The starting design is a 113-residue nanobody (VHH) that has no well-defined position on its target, a cupin type-2 domain-containing protein from Micromonospora. Nothing here rests on binding measurements, and every structure and outcome is a computed prediction.

Starting nanobody: QVQLQESGGGLVQAGGSLRLSCAASGNIFSGNSMGWYRQAPGKEREFVAAIFGNGLTDYADSVKGRFTISRDNAKNTVYLQMNSLKPEDTAVYYCASGPGAYWGQGTQVTVSS

Target, possibly one domain of the full protein: MHRALLPFPSAAPAPFEVARWSVAPKTSNDLDVHRSREVWIIVSGSGTLTWGANQTAVLRAGDIAAFESKVPHQIHNDGPDPLLAISLYWLQEGD

Residues are numbered sequentially along each chain, without an antibody numbering scheme. Each round makes one or two swaps in the reference, the best binder so far, and compares the result with it.

Round 1 pairs D58T in CDR2 with Y102F in CDR3, and the predicted verdict is worse binding. The first swap trades a negative charge for a small, branched, neutral side chain, and the second removes a hydroxyl from an aromatic ring. The binder is not reliably placed before or after, so neither swap can be tied to a contact or blamed separately.

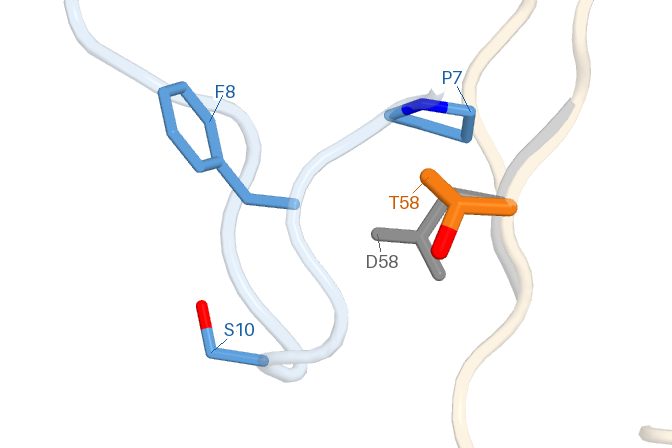
D58T near target P7, F8 and S10, with the old binder laid onto the new pose; in the close-ups, the old side chain is gray, the new one orange and target residues blue. Here and below, any dashes link polar atoms that lie close in one sampled model; only those that persist from model to model count as bonds in the text.

Round 2 tries D58E alone, and the model suggests that it leaves affinity lower than before. Glutamate keeps the charge but carries it one methylene farther from the backbone. The placement stays uncertain, and no contact explains the decline.

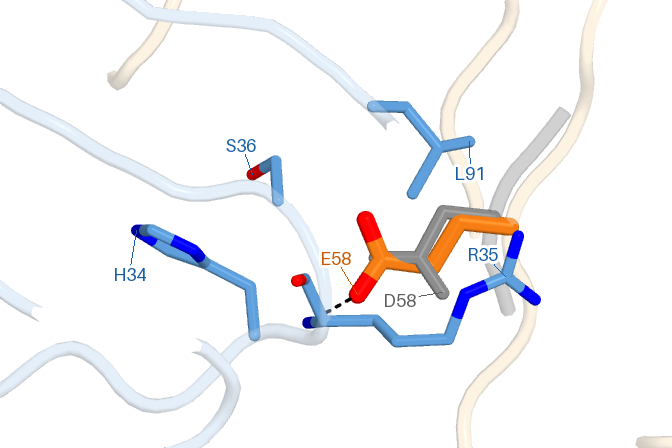
D58E with target H34, R35, S36 and L91.

Round 3 makes G98D in CDR3, and relative to the reference, predicted binding deteriorates. Replacing glycine adds a charge and narrows the backbone shapes open to the loop. Either could matter, but there is no dependable complex in which to tell them apart.

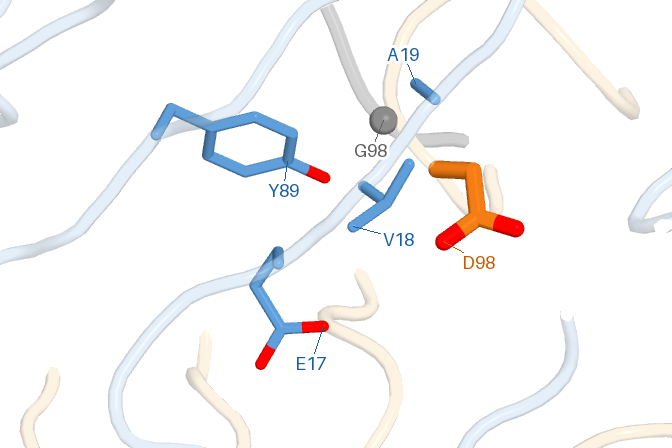
G98D with target E17, V18, A19 and Y89.

Round 4 combines F52N and G53N in CDR2, and the computed verdict is that binding worsens. An aromatic ring and a flexible glycine both give way to small polar amides. The nanobody still finds no settled position, and the result speaks only for the pair.

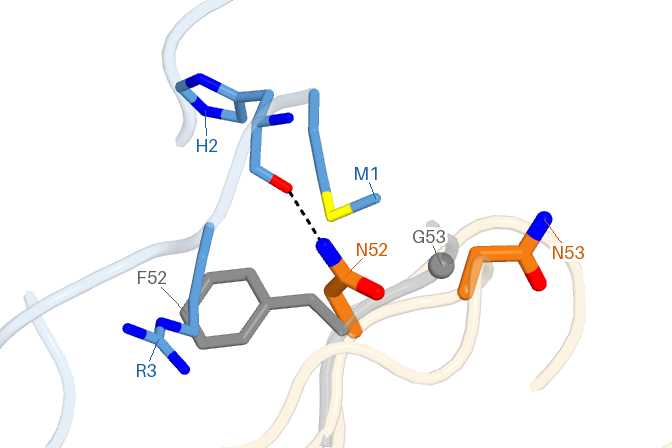
F52N and G53N near target M1, H2 and R3, with the old binder laid onto the new pose.

In round 5, F52Y leaves modelled affinity below that of the reference. The ring is retained and gains a hydroxyl, which generally needs water or a hydrogen-bond partner. Whether it finds either is unclear, because the docking remains unresolved.

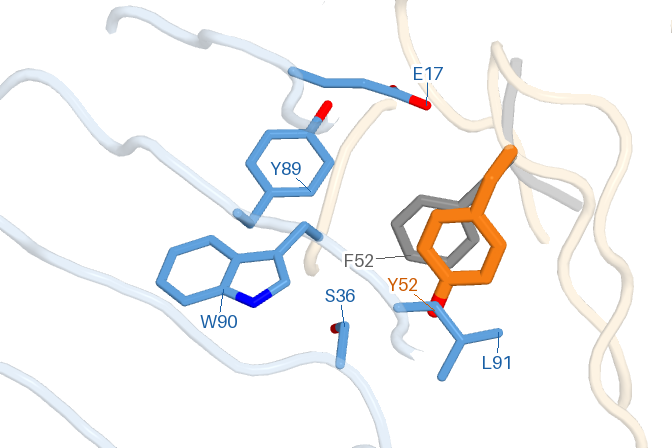
F52Y with target E17, S36, Y89, W90 and L91.

Round 6 introduces L56E in CDR2, and predicted binding declines against the reference. A hydrophobic side chain becomes an acidic one that is costly to bury, though no trustworthy contacts show that this is the cause. The starting design remains the reference.

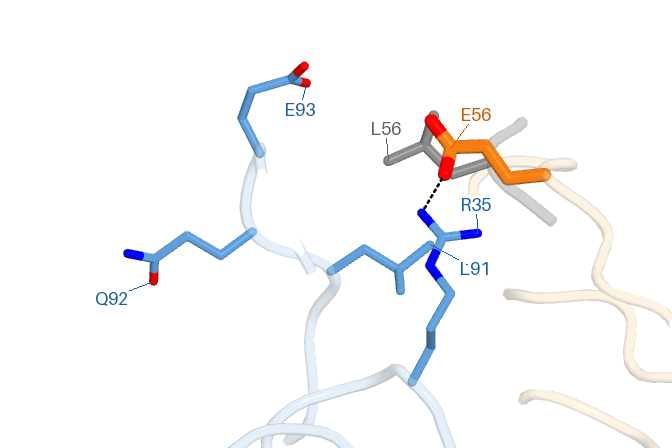
L56E with target R35, L91, Q92 and E93.

Round 7 joins S33A in CDR1 with P99R in CDR3, and the predicted verdict is greatly improved binding. Where there was no reliable placement, the nanobody now has a defined one. Binder A33 rests against target E17 and Y89, both strand residues. Binder R99 forms a salt bridge with target E38, hydrogen-bonds to target H34 and S36, and lies against target A19, H34, E38 and Y89.

Arginine seems well suited to this mixed patch, since its long aliphatic stem can lie along rings while its charged tip serves several polar partners. Removing proline may also free the loop to adopt a new shape. This round alone cannot divide the credit between the swaps, and both are carried into the new reference.

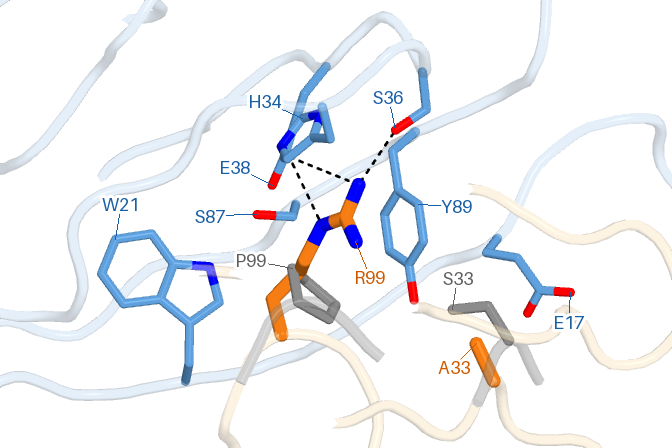
P99R and S33A with target E17, W21, H34, S36, E38, S87 and Y89.

Round 8 makes T57M in CDR2 and R99L in CDR3, and the model suggests that affinity ends up far lower. Binder T57 had a hydrogen bond from its backbone to target R35, whereas M57 only grazes target L91. Binder L99 still leans on target H34 and Y89, but it cannot make arginine's salt bridge or hydrogen bonds.

The nanobody also shifts. Binder A33 loses its packing on target E17, binder Y37 leaves target D30, and binder R45 gives up a backbone-to-backbone hydrogen bond with target L31. New hydrogen bonds, from binder N32 to target Y89 and from binder Y37 to target D32, apparently do not compensate. The lost polar contacts at position 99 are a plausible cause, although T57M may contribute.

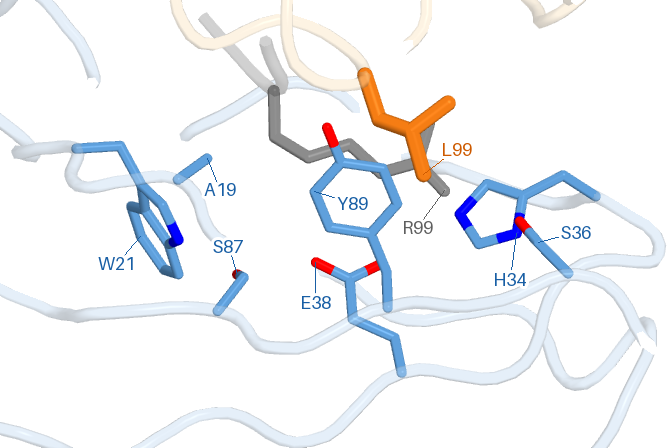
R99L with target A19, W21, H34, S36, E38, S87 and Y89.

Round 9 combines A33Y and R99Y, and relative to the reference, predicted binding deteriorates sharply. The defined placement disappears, taking with it the contacts of binder A33 with target E17 and Y89 and the whole network around binder R99. A tyrosine may be too bulky where a methyl group sufficed, and tyrosine at 99 offers no positive charge to target E38. Either swap could be responsible.

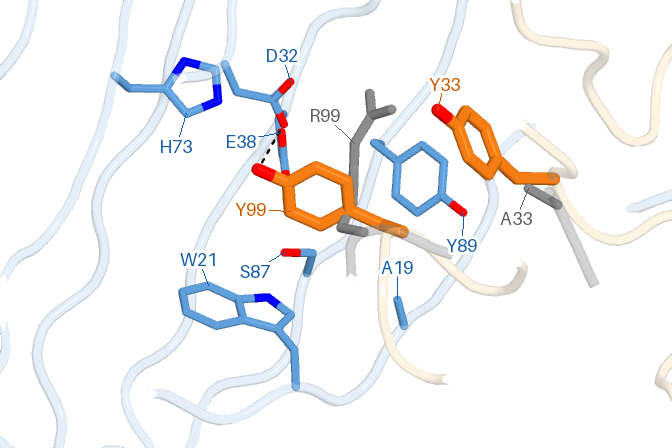
R99Y and A33Y with target A19, W21, D32, E38, H73, S87 and Y89.

Round 10 tests D58Y alone, and the computed verdict is much worse binding. In the reference, binder D58 hydrogen-bonds to the backbone of target R35 and S36 and to the S36 side chain, while packing against target R35 and L91. With tyrosine, the binder can no longer be placed reliably.

A compact carboxylate can accept several hydrogen bonds from the edge of a loop at once, which a large ring with a single distant hydroxyl is unlikely to reproduce. Threonine and glutamate also fared worse here in rounds 1 and 2, although those designs had no defined interface and the threonine came with a second swap.

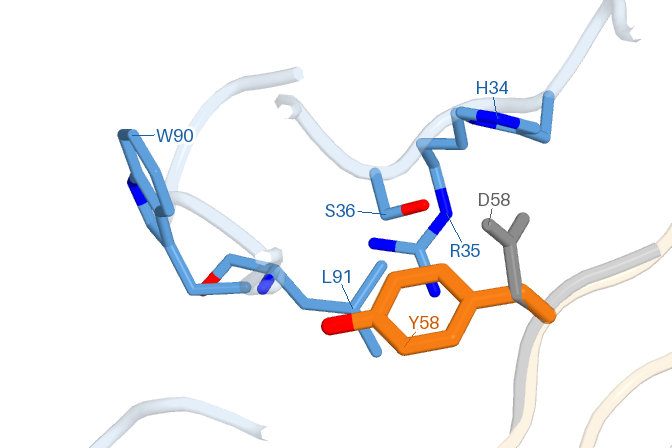
D58Y with target H34, R35, S36, W90 and L91, the variant laid onto the earlier design's pose.

Round 11 pairs D58Y with R99V, which leaves modelled affinity far below the reference. Both polar networks at the target's H34 to S36 loop are removed, along with the salt bridge to target E38, and no stable placement emerges. Because D58Y alone already has that effect, the round says little about valine itself.

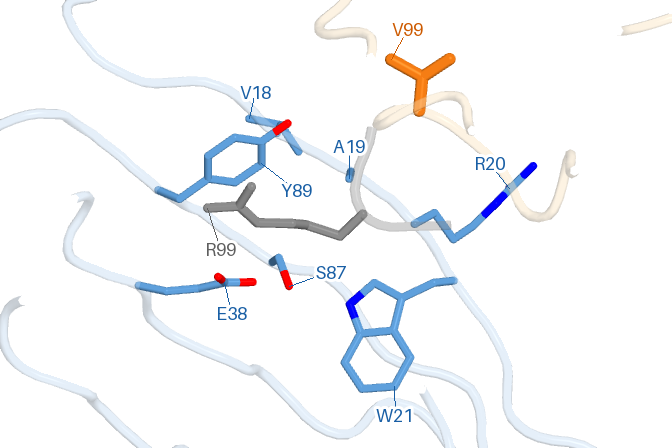
R99V with target V18, A19, R20, W21, E38, S87 and Y89, the variant laid onto the earlier design's pose.

Round 12 makes R99M alone, and predicted binding falls steeply against the reference. Methionine mimics arginine's flexible stem and keeps the packing on target H34 and Y89, but the salt bridge to target E38 and the hydrogen bonds to target H34 and S36 vanish. As in round 8, the contacts of binder A33, Y37 and R45 with target E17, D30 and L31, respectively, are lost. Binder Y37 turns to target D32, and binder F52 picks up target S36.

With no second swap involved, this suggests that hydrophobic packing at position 99 is insufficient. The charged tip appears to hold the wider interface in register as well as making bonds of its own.

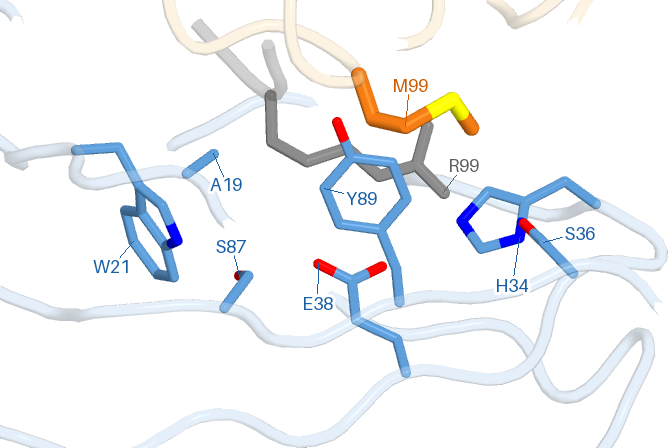
R99M with target A19, W21, H34, S36, E38, S87 and Y89.

Round 13 restores proline through R99P, and the predicted verdict is far weaker binding. All of arginine's contacts go, and the binder's position becomes uncertain again. This variant is the starting design plus S33A, so alanine alone does not produce the defined interface of round 7. Arginine is needed for that gain, though whether it would suffice beside the original serine is untested.

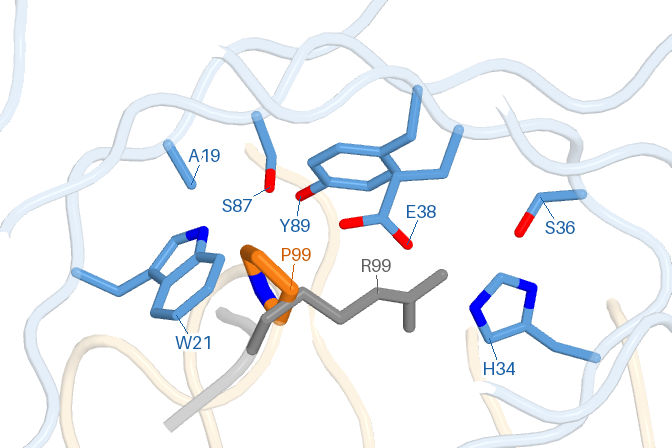
R99P with target A19, W21, H34, S36, E38, S87 and Y89.

Round 14 tries A33N, and the model suggests that it leaves affinity much lower than before. Binder A33 packed against target E17 and Y89, whereas N33 makes only a hydrogen bond from its backbone to target E17. The nanobody moves, losing the contact of binder Y37 with target D30 and the hydrogen bonds of binder E44 and R45 with target Q74 and L31.

CDR2 gains contacts, with binder F52 on target S36, binder L56 on target Q92 and binder N54 bonded to the backbone of target L91, but these seem a poor exchange. The likely reading, consistent with the tyrosine of round 9, is that position 33 has room only for a small side chain.

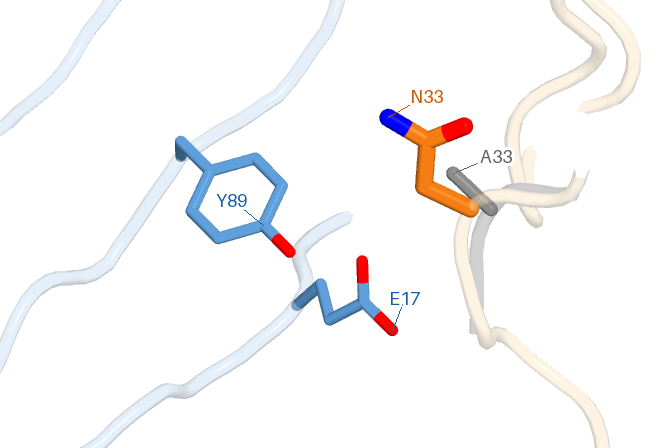
A33N with target E17 and Y89, the old binder laid onto the new pose.

Round 15 makes G53N alone, and relative to the reference, predicted binding improves. Binder G53 reached target E17 only through a backbone hydrogen bond. Asparagine keeps that bond, adds another from its side chain and packs against the same glutamate, whose carboxylate is a natural partner for an amide donor.

The same swap was part of the poorer design in round 4, where binder F52 was also replaced and the nanobody had no defined position. Its benefit may therefore depend on an interface that already holds it beside target E17. G53N joins the reference.

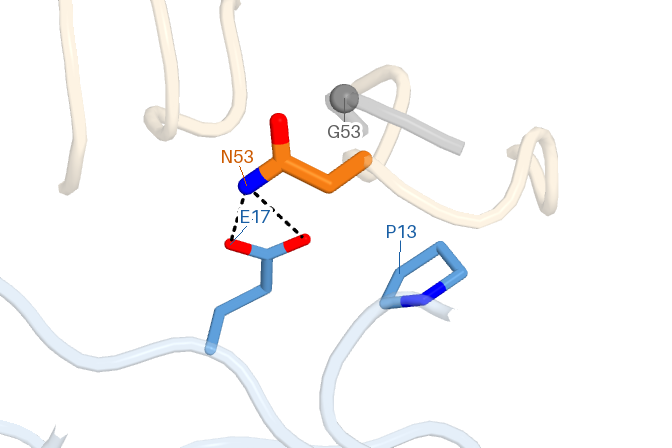
G53N with target P13 and E17.

Round 16 follows with N53S, and the computed verdict is that binding worsens. Serine retains both the backbone and side-chain hydrogen bonds to target E17 but loses the packing against it. Asparagine's advantage thus probably owes something to its extra surface, and a hydrogen bond alone does not match it.

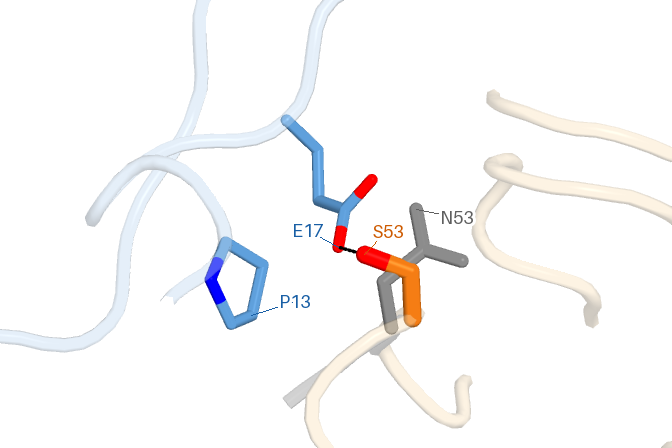
N53S with target P13 and E17.

In round 17, A101S in CDR3 leaves modelled affinity higher than before. Binder A101 merely brushed target R20 and W21, while serine forms a hydrogen bond to the backbone of target R20. The added hydroxyl appears to turn a marginal contact with this strand into a specific one at little cost in bulk, and the swap is kept.

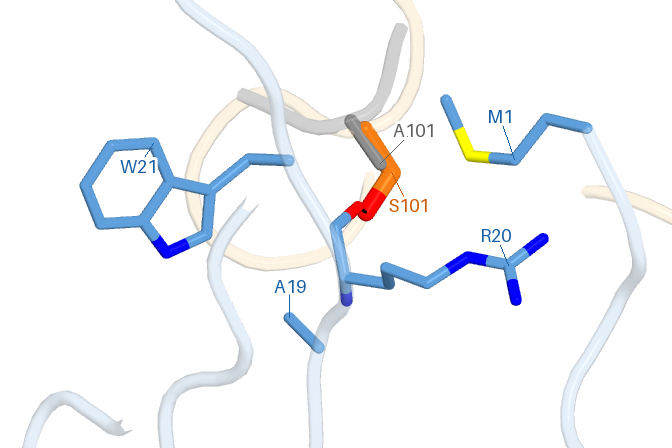
A101S with target M1, A19, R20 and W21.

The best design overall carries S33A, G53N, P99R and A101S. It is predicted to bind far better than the starting design, and its modelled interface is well defined.

Final nanobody: QVQLQESGGGLVQAGGSLRLSCAASGNIFSGNAMGWYRQAPGKEREFVAAIFNNGLTDYADSVKGRFTISRDNAKNTVYLQMNSLKPEDTAVYYCASGRGSYWGQGTQVTVSS

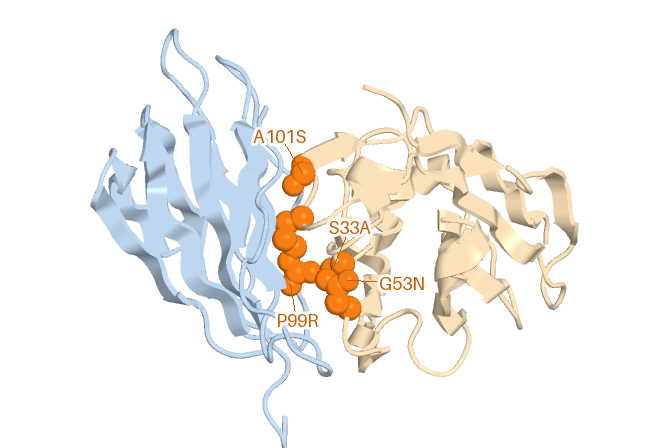
The final complex, with the target in pale blue, the binder in pale orange and the side chains that differ from the start as orange spheres.

For this target, the predictions favor two polar anchors. One is arginine at binder position 99, pairing with target E38, bonding to target H34 and S36 and lying against target Y89. The other is aspartate at binder position 58, accepting hydrogen bonds from target R35 and S36. Around target E17, they favor a small alanine at binder position 33 and, at 53, an asparagine that both bonds and packs. A small hydroxyl at binder position 101 adds a link to the backbone of target R20.

Supporting contacts in the final model come from binder F52, against target E17, Y89, W90 and L91, from binder L56, against target L91, and from the backbone of binder T57, bonded to target R35. The framework also takes part, although it was never varied. Binder Y37, R45 and F47 meet the target loop spanning D30 to H34, binder E44 bonds to target Q74, and binder D61 forms a salt bridge with target K70.

The predictions argue against hydrophobic substitutes or proline at binder position 99, a bulky ring at 58, larger side chains at 33 and shortening asparagine 53 to serine. They also give little reason to accept new peripheral contacts at the price of the existing ones, since every variant that made that trade is predicted to bind far less well.